Design review of a minibinder against a Cyanophyceae ester cyclase

Target, an ester cyclase from Cyanophyceae (possibly a single domain): MFYDLLTVQNRALVLRFYKAFDDRHLQTGLSLLSPDLVAHMAGIEKPLTQSEFAALGTQVYNAFPDGRHHFSQTVARKDKVTTCGIFTGTHLGSFKGIPATGKNVSFSIMHIDRVSHSKIVEHWGLGDSLSMLQQLGIKVVPGPNVLIKMGLKAGKTLTDDTFERLRSITQPDHYPQLPEY

Starting binder, 70 residues: DELFDVEPSATADGYSLAFKDKEGGNDITFEFESEKVFYSILNALRDGDKEIFTIFAQFMKSVVELNFDN

The two are predicted to dock like this:
Amino acid sequence: MFYDLLTVQNRALVLRFYKAFDDRHLQTGLSLLSPDLVAHMAGIEKPLTQSEFAALGTQVYNAFPDGRHHFSQTVARKDKVTTCGIFTGTHLGSFKGIPATGKNVSFSIMHIDRVSHSKIVEHWGLGDSLSMLQQLGIKVVPGPNVLIKMGLKAGKTLTDDTFERLRSITQPDHYPQLPEY
Amino acid sequence: DELFDVEPSATADGYSLAFKDKEGGNDITFEFESEKVFYSILNALRDGDKEIFTIFAQFMKSVVELNFDN
Repeated sequence: MFYDLLTVQNRALVLRFYKAFDDRHLQTGLSLLSPDLVAHMAGIEKPLTQSEFAALGTQVYNAFPDGRHHFSQTVARKDKVTTCGIFTGTHLGSFKGIPATGKNVSFSIMHIDRVSHSKIVEHWGLGDSLSMLQQLGIKVVPGPNVLIKMGLKAGKTLTDDTFERLRSITQPDHYPQLPEY
Repeated sequence: DELFDVEPSATADGYSLAFKDKEGGNDITFEFESEKVFYSILNALRDGDKEIFTIFAQFMKSVVELNFDN
């Protein structure tokens, strides 16, 4: 594997960006983003502008005031830097409509950052949202159609516990009235 | 417009929101540990909060895509 000076500089720039946001040095972090940034976030079809991406970051740290990235793998090649690791924090503020739960989170994250002229010009971000939801006390339970498809594709037999949980969801013994507000 | 039907349930055993994909026939249920979180999300959905609905639709889509590679 051959590294040149530019790839070393790009790696350092991207790591400085995440550290700046983790340290709440937002102006320093913003200075590393191109004004013309295009940010592709998993689950969001329209790319975010520089200001929208920065606002998303602010929303994350408002929800997780102790939030921090911990990268275990960083790979720089050509004009791109890939970062992989975990994000940790305590859910103390509202996040995407989910009120504070007080739960601790630790979930996998991956990013690709394209660097040009010492600025991040394009970003791809992905987080393990399923693991995050489960850690916030929101279990995700596949229904009968999804479970059947999972079993056929994976070649796995449904566990007795999973199968019993599926039955209780699809055919409950009673329906209590939900309170109205 | 809605891409999913949502069925809430609150029992002695827990709080859940069942989402069923109108086009794909896929079904995912979210079980909530916290009553407060459940009713906050349910009330936002009842009030037509597009952001809450979109977030949960995205989570459902991610779960389906993880299990069906194609």

The site centred on a target strand and its flanking loops. Binder Asp27, Thr29, Glu31 and Glu33, in and around strand 3, paired through backbone hydrogen bonds with target Gly143, Val141, Lys139 and Gly137, respectively. Between them, binder Ile28, Phe30 and Phe32 covered target Pro142, Val140 and Ile138. The binder's helix 1 rested on target Pro99, while its helix 2 reached the target's Lys96 loop and the helical surfaces around Leu133 and Met150.

All structures and outcomes were computed rather than measured, with each mutation judged by its predicted interface. Every round compared a binder mutation with the parent sequence, meaning the best design up to that point.

1. p.Asp69Glu performed on a par with the parent sequence in silico and was not kept. Neither acid held a steady target contact from this position in the binder's C-terminal loop. The pose shifted, but the extra methylene, carrying the same charge, found no lasting partner.

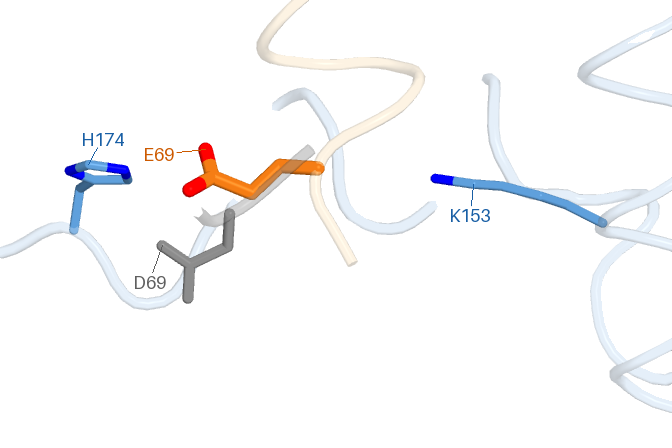
p.Asp69Glu with target Lys153 and His174, showing the old side chain in gray, the new one in orange and target residues in blue. Each close-up shows one of several predicted models, with close polar atoms joined by dashes; the text counts only contacts that most of the models share.

2. p.Tyr39His, in helix 1, left the computed ranking essentially unchanged, and the parent sequence stood. Although the binder moved, neither the phenol nor the smaller imidazole engaged the target consistently, which suggested that the interface depended little on this ring.

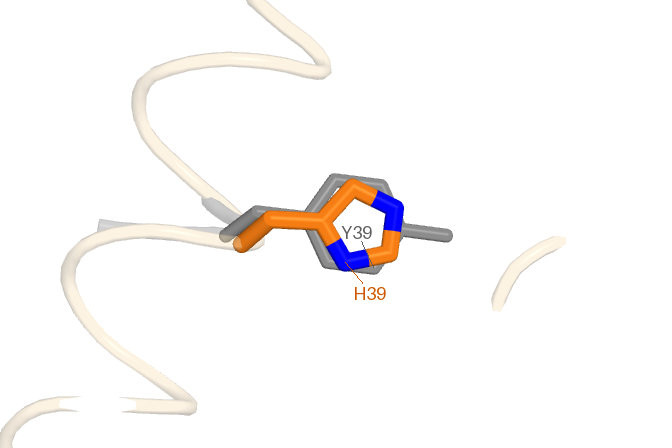
p.Tyr39His, with the old binder laid onto the new pose and no target residue near enough to draw.

3. p.Ser40Phe underperformed the parent sequence by a wide margin in silico and was dropped. The small serine in helix 1 had sat against target Pro99, whereas the mutant could not be placed on the target with confidence. A bulky ring probably did not fit so close to the target loop, though without a reliable pose this remained an inference.

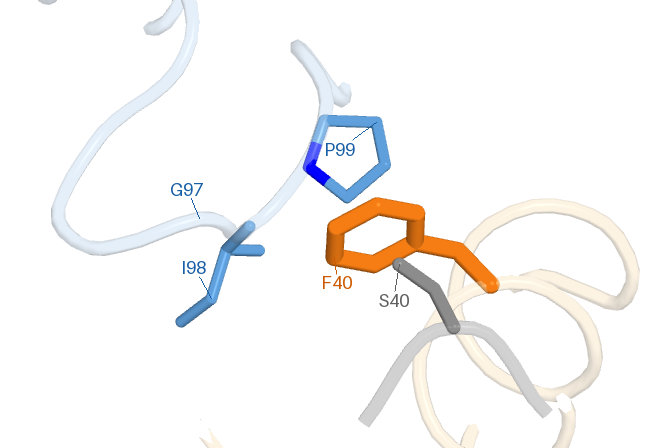
p.Ser40Phe beside target Gly97, Ile98 and Pro99.

4. With p.Phe32Tyr, the design roughly matched the parent sequence in silico, so Phe32 stayed. Either ring on strand 3 lay against target Ile138, and the added hydroxyl brought no new contact. The pose shifted and binder Phe59 lost touch with target Ser129, at no evident net cost.

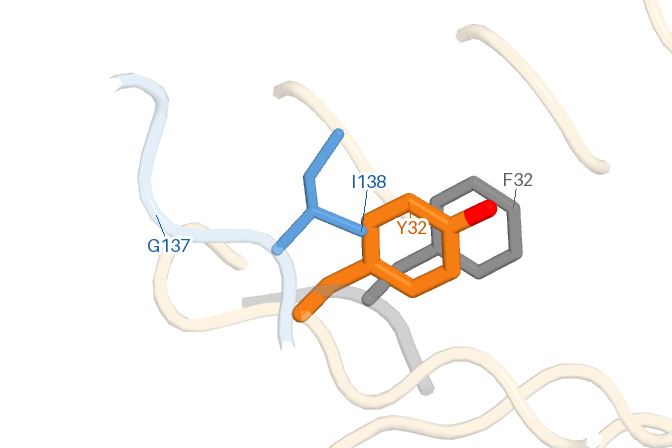
p.Phe32Tyr with target Gly137 and Ile138.

5. p.Tyr39Glu neither outperformed nor underperformed the parent sequence in silico and was set aside. Like tyrosine and histidine, glutamate made no stable target contact from this helix 1 position. The altered pose added a backbone hydrogen bond between binder Phe68 and target Lys153, without apparent benefit. Position 39 thus seemed indifferent to the choice between ring and acid.

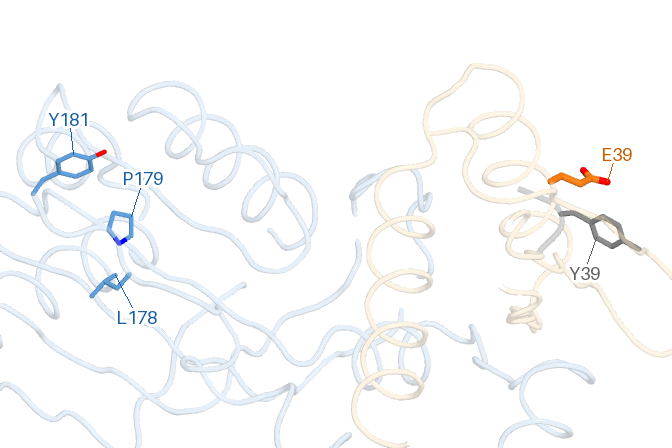
p.Tyr39Glu with target Leu178, Pro179 and Tyr181.

6. p.Glu7Tyr, on strand 1, came out about level in silico and was not carried forward. The glutamate had lacked a regular partner, while the tyrosine leaned on target Tyr175 in a shifted pose. Paired aromatic rings can bury useful surface, but this contact lay outside the main site and appeared to add little.

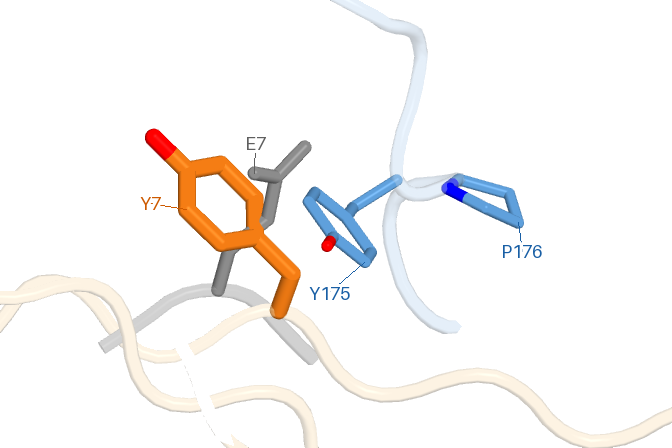
p.Glu7Tyr with target Tyr175 and Pro176.

7. p.Phe30Val outperformed the parent sequence in silico and was carried forward. Phenylalanine on strand 3 had covered target Ile138 and Val140, whereas valine touched only Val140. As the binder resettled, its Asp27 formed a hydrogen bond to target Asn145, its Glu51 met target Lys96 and its Phe59 reached target Val140, while its Glu31 stopped resting on target Val141. Valine is compact and favors strands, so it may have let the paired strands and the neighboring helix seat more comfortably.

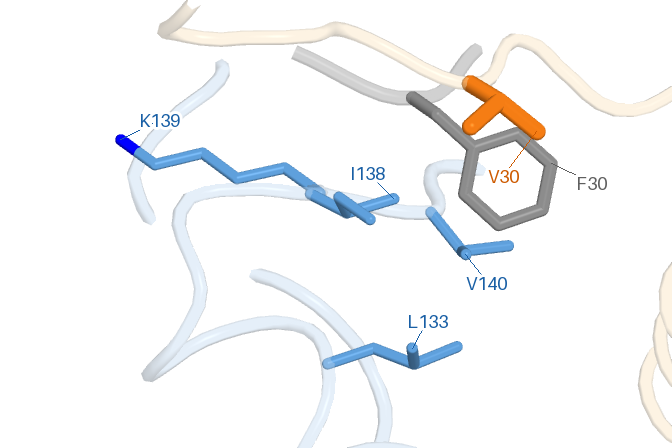
p.Phe30Val with target Leu133, Ile138, Lys139 and Val140.

8. p.Phe68Trp made no appreciable difference in silico against the parent sequence, now carrying Val30, and was not kept. At the end of helix 2, phenylalanine had lain against target Lys149, while tryptophan only grazed target Lys153. The larger indole seemed to be tolerated without finding a better seat.

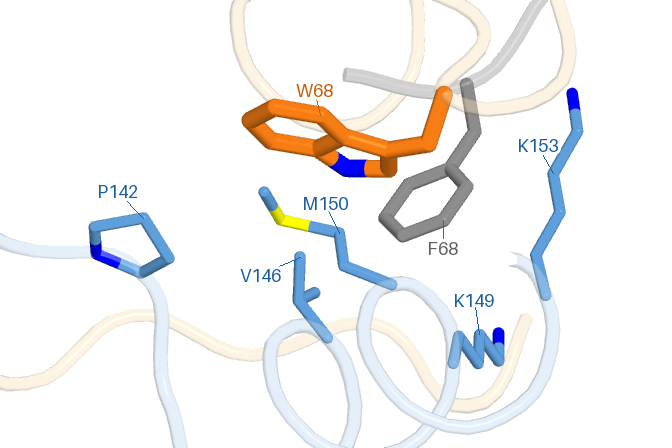
p.Phe68Trp with target Pro142, Val146, Lys149, Met150 and Lys153.

9. p.Gln58Asp was about neutral in silico, leaving the parent sequence in place. From helix 2, glutamine had rested on target Gly43 and hydrogen-bonded to its backbone. The shorter aspartate scarcely reached that glycine, and binder Val37 also came away from target Pro99. These contacts apparently contributed little in this background.

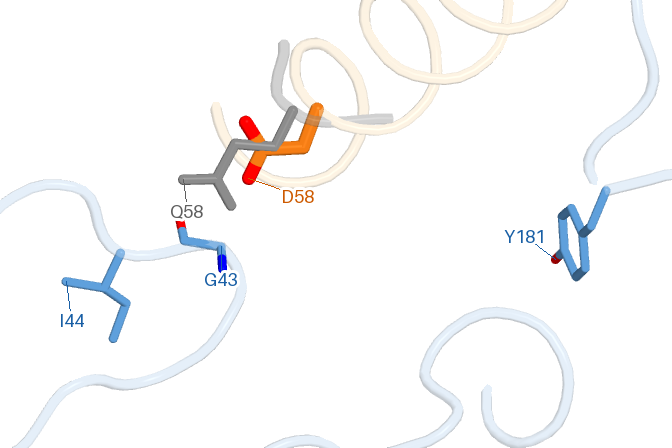
p.Gln58Asp with target Gly43, Ile44 and Tyr181.

10. p.Ile55Val, in helix 2, ranked alongside the parent sequence in silico and was not adopted. Both branched side chains lay against target Lys96, so isoleucine's extra carbon looked dispensable. Elsewhere, a backbone hydrogen bond to target Lys149 simply passed from binder Gly24 to binder Gly25.

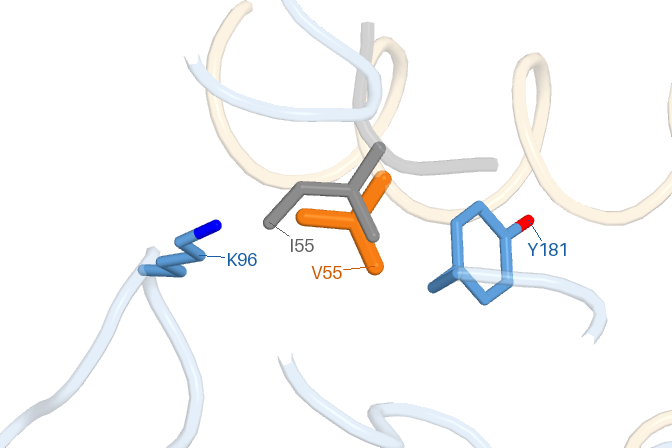
p.Ile55Val with target Lys96 and Tyr181.

11. p.Ile28Tyr underperformed in silico, and the parent sequence was retained. Isoleucine on strand 3 had contacted target Val140, but tyrosine met target Val146 instead and the pose moved. Binder Glu31 regained target Val141, while binder Asp27 lost its hydrogen bond to target Asn145. Accommodating the long, polar-tipped side chain on this nonpolar patch may have disturbed that end of the strand, although this round did not separate the ring's effect from the hydroxyl's.

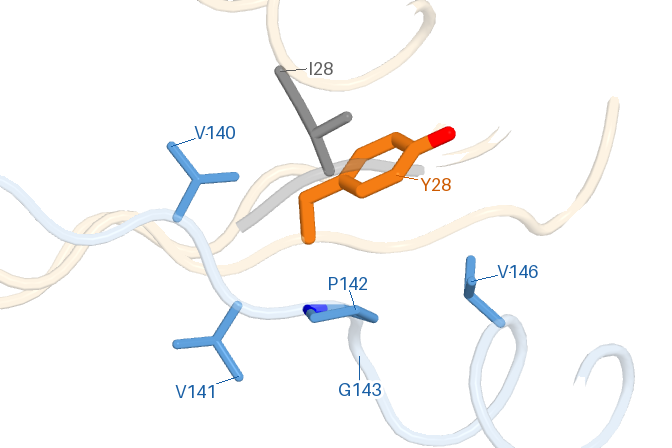
p.Ile28Tyr with target Val140, Val141, Pro142, Gly143 and Val146.

12. p.Thr29Asp roughly tied with the parent sequence in silico, so threonine remained. Aspartate gave up the packing against target Val141 but preserved the backbone hydrogen bonding to it. At this strand 3 position, the main-chain pairing probably mattered more than the side chain.

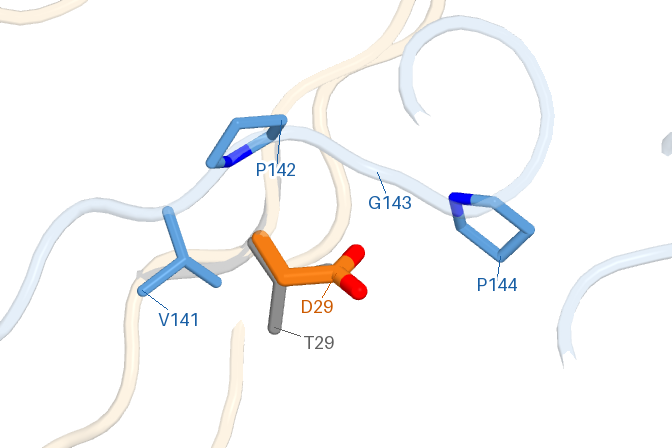
p.Thr29Asp with target Val141, Pro142, Gly143 and Pro144.

13. p.Ile55Pro outperformed the parent sequence by a wide margin in silico and joined Val30 in the design. Proline lay against target Lys96, as isoleucine and valine had, but the pose changed around it. Binder Phe56 now made a backbone-to-backbone hydrogen bond with target Lys96 and settled on target Ile98, and binder Glu31 again rested on target Val141. In exchange, binder Gly24 and Asp27 lost their hydrogen bonds to target Lys149 and Asn145, respectively, and binder Glu51 left target Lys96. Since valine had changed little, the gain plausibly came from proline's constrained backbone, which may have reshaped this part of helix 2 to fit the target loop.

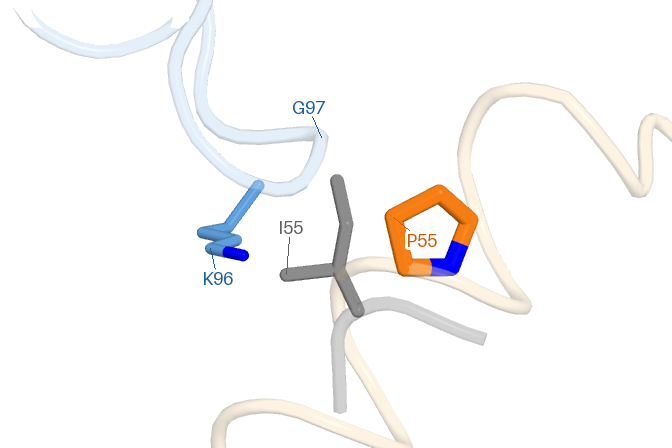
p.Ile55Pro with target Lys96 and Gly97, the old binder laid onto the new pose.

14. With p.Phe59Ile, the design heavily underperformed the parent sequence in silico and was discarded. The phenylalanine on helix 2 had bridged target Phe95, Lys96 and Ile98 in the loop and target Ser129, Met132 and Leu133 in the helix. Isoleucine kept only Leu133. The binder shifted, its Phe56 lost both target Lys96 and Ile98, and packing on target Val141 passed from binder Glu31 to Thr29. Hydrophobicity alone seemed insufficient here, and the ring's breadth probably held helix 2 in place.

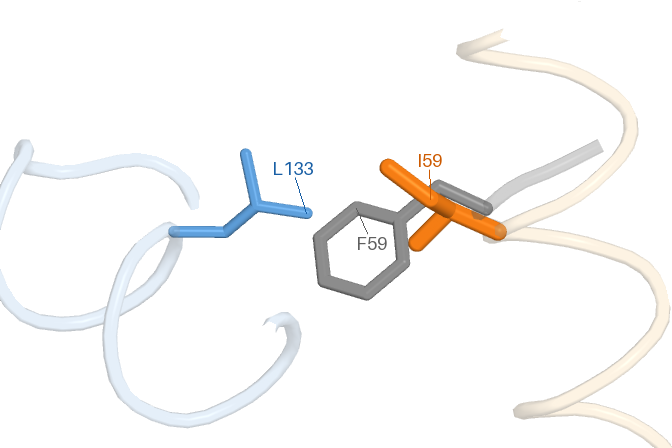
p.Phe59Ile with target Leu133, the old binder laid onto the new pose.

15. p.Ile28Phe outperformed the parent sequence in silico and was adopted. Both side chains on strand 3 only brushed target Val140 through Gly143, and binder Phe59 lost its contact with target Ile98, so the contacts did not explain the gain. The contrast with tyrosine in round 11 could have reflected a cost of the hydroxyl, but that round also preceded Pro55 and its change of pose.

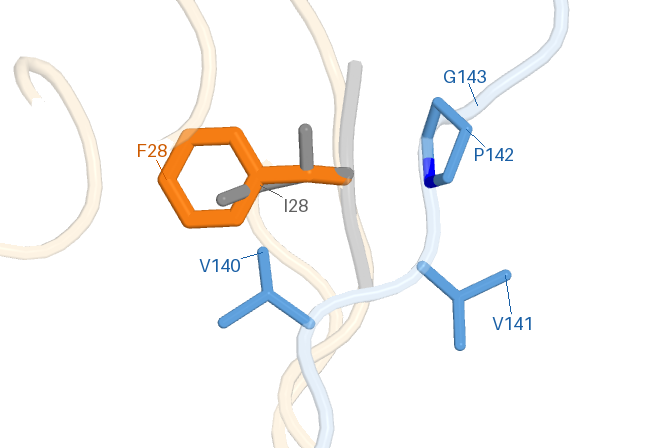
p.Ile28Phe with target Val140, Val141, Pro142 and Gly143.

16. p.Phe68Ser underperformed severely in silico, and the parent sequence stood. The ring at the end of helix 2 had covered target Pro142 and Met150, whereas serine held no lasting contact. In the shifted pose, binder Phe28 gained target Val140, but binder Asn26 lost target Val146 and Lys149, and binder Phe59 lost target Phe95. Together with the tolerance of tryptophan in an earlier parent sequence, this suggested that a large nonpolar side chain anchored this end of the interface.

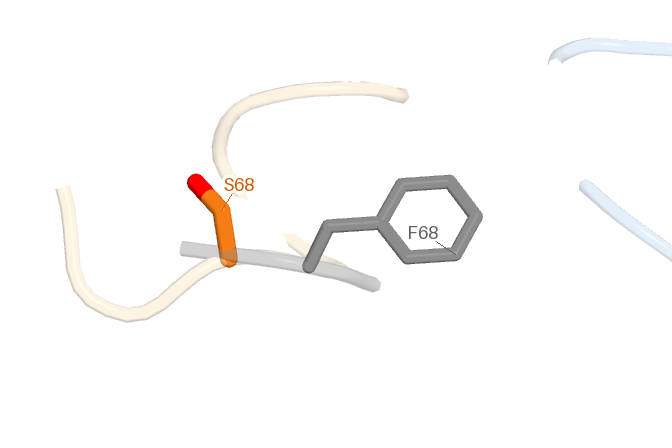
p.Phe68Ser, with the old binder laid onto the new pose and no target residue near enough to draw.

The best design came from round 15 and carried p.Ile28Phe + p.Phe30Val + p.Ile55Pro. It far outperformed the starting binder in silico, and its interface was predicted with confidence.

Final binder: DELFDVEPSATADGYSLAFKDKEGGNDFTVEFESEKVFYSILNALRDGDKEIFTPFAQFMKSVVELNFDN

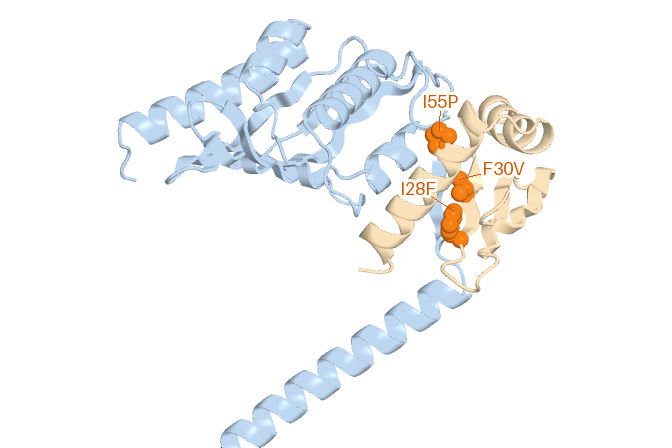
The final complex, with the target in pale blue, the binder in pale orange and the side chains that differ from the start as orange spheres.

Overall, the predictions favored a binder strand paired through positions 27, 29, 31 and 33 with the target backbone from Gly143 to Gly137. Polar contacts flanked this pairing, with binder Asn26 hydrogen-bonded to target Lys149 and binder Glu33 forming a salt bridge with target Lys103, though neither was tested by mutation. Along the binder strand, the preferred side chains were a compact valine at 30 and, with Pro55 present, phenylalanine at 28. Either phenylalanine or tyrosine at 32 served to cover target Ile138.

On the binder's helix 2, the predictions favored proline at 55 beside the target's Lys96 loop, phenylalanine at 59 spanning target Phe95 and Leu133, and a large aromatic at 68 near target Pro142 and Met150. On helix 1, they favored keeping the small serine at 40 against target Pro99. The mutations tried at binder positions 7, 29, 39, 58 and 69 changed little. Those to avoid, on computed evidence, were a bulky ring at 40, a smaller aliphatic residue at 59, a small polar residue at 68 and, less severely, tyrosine at 28.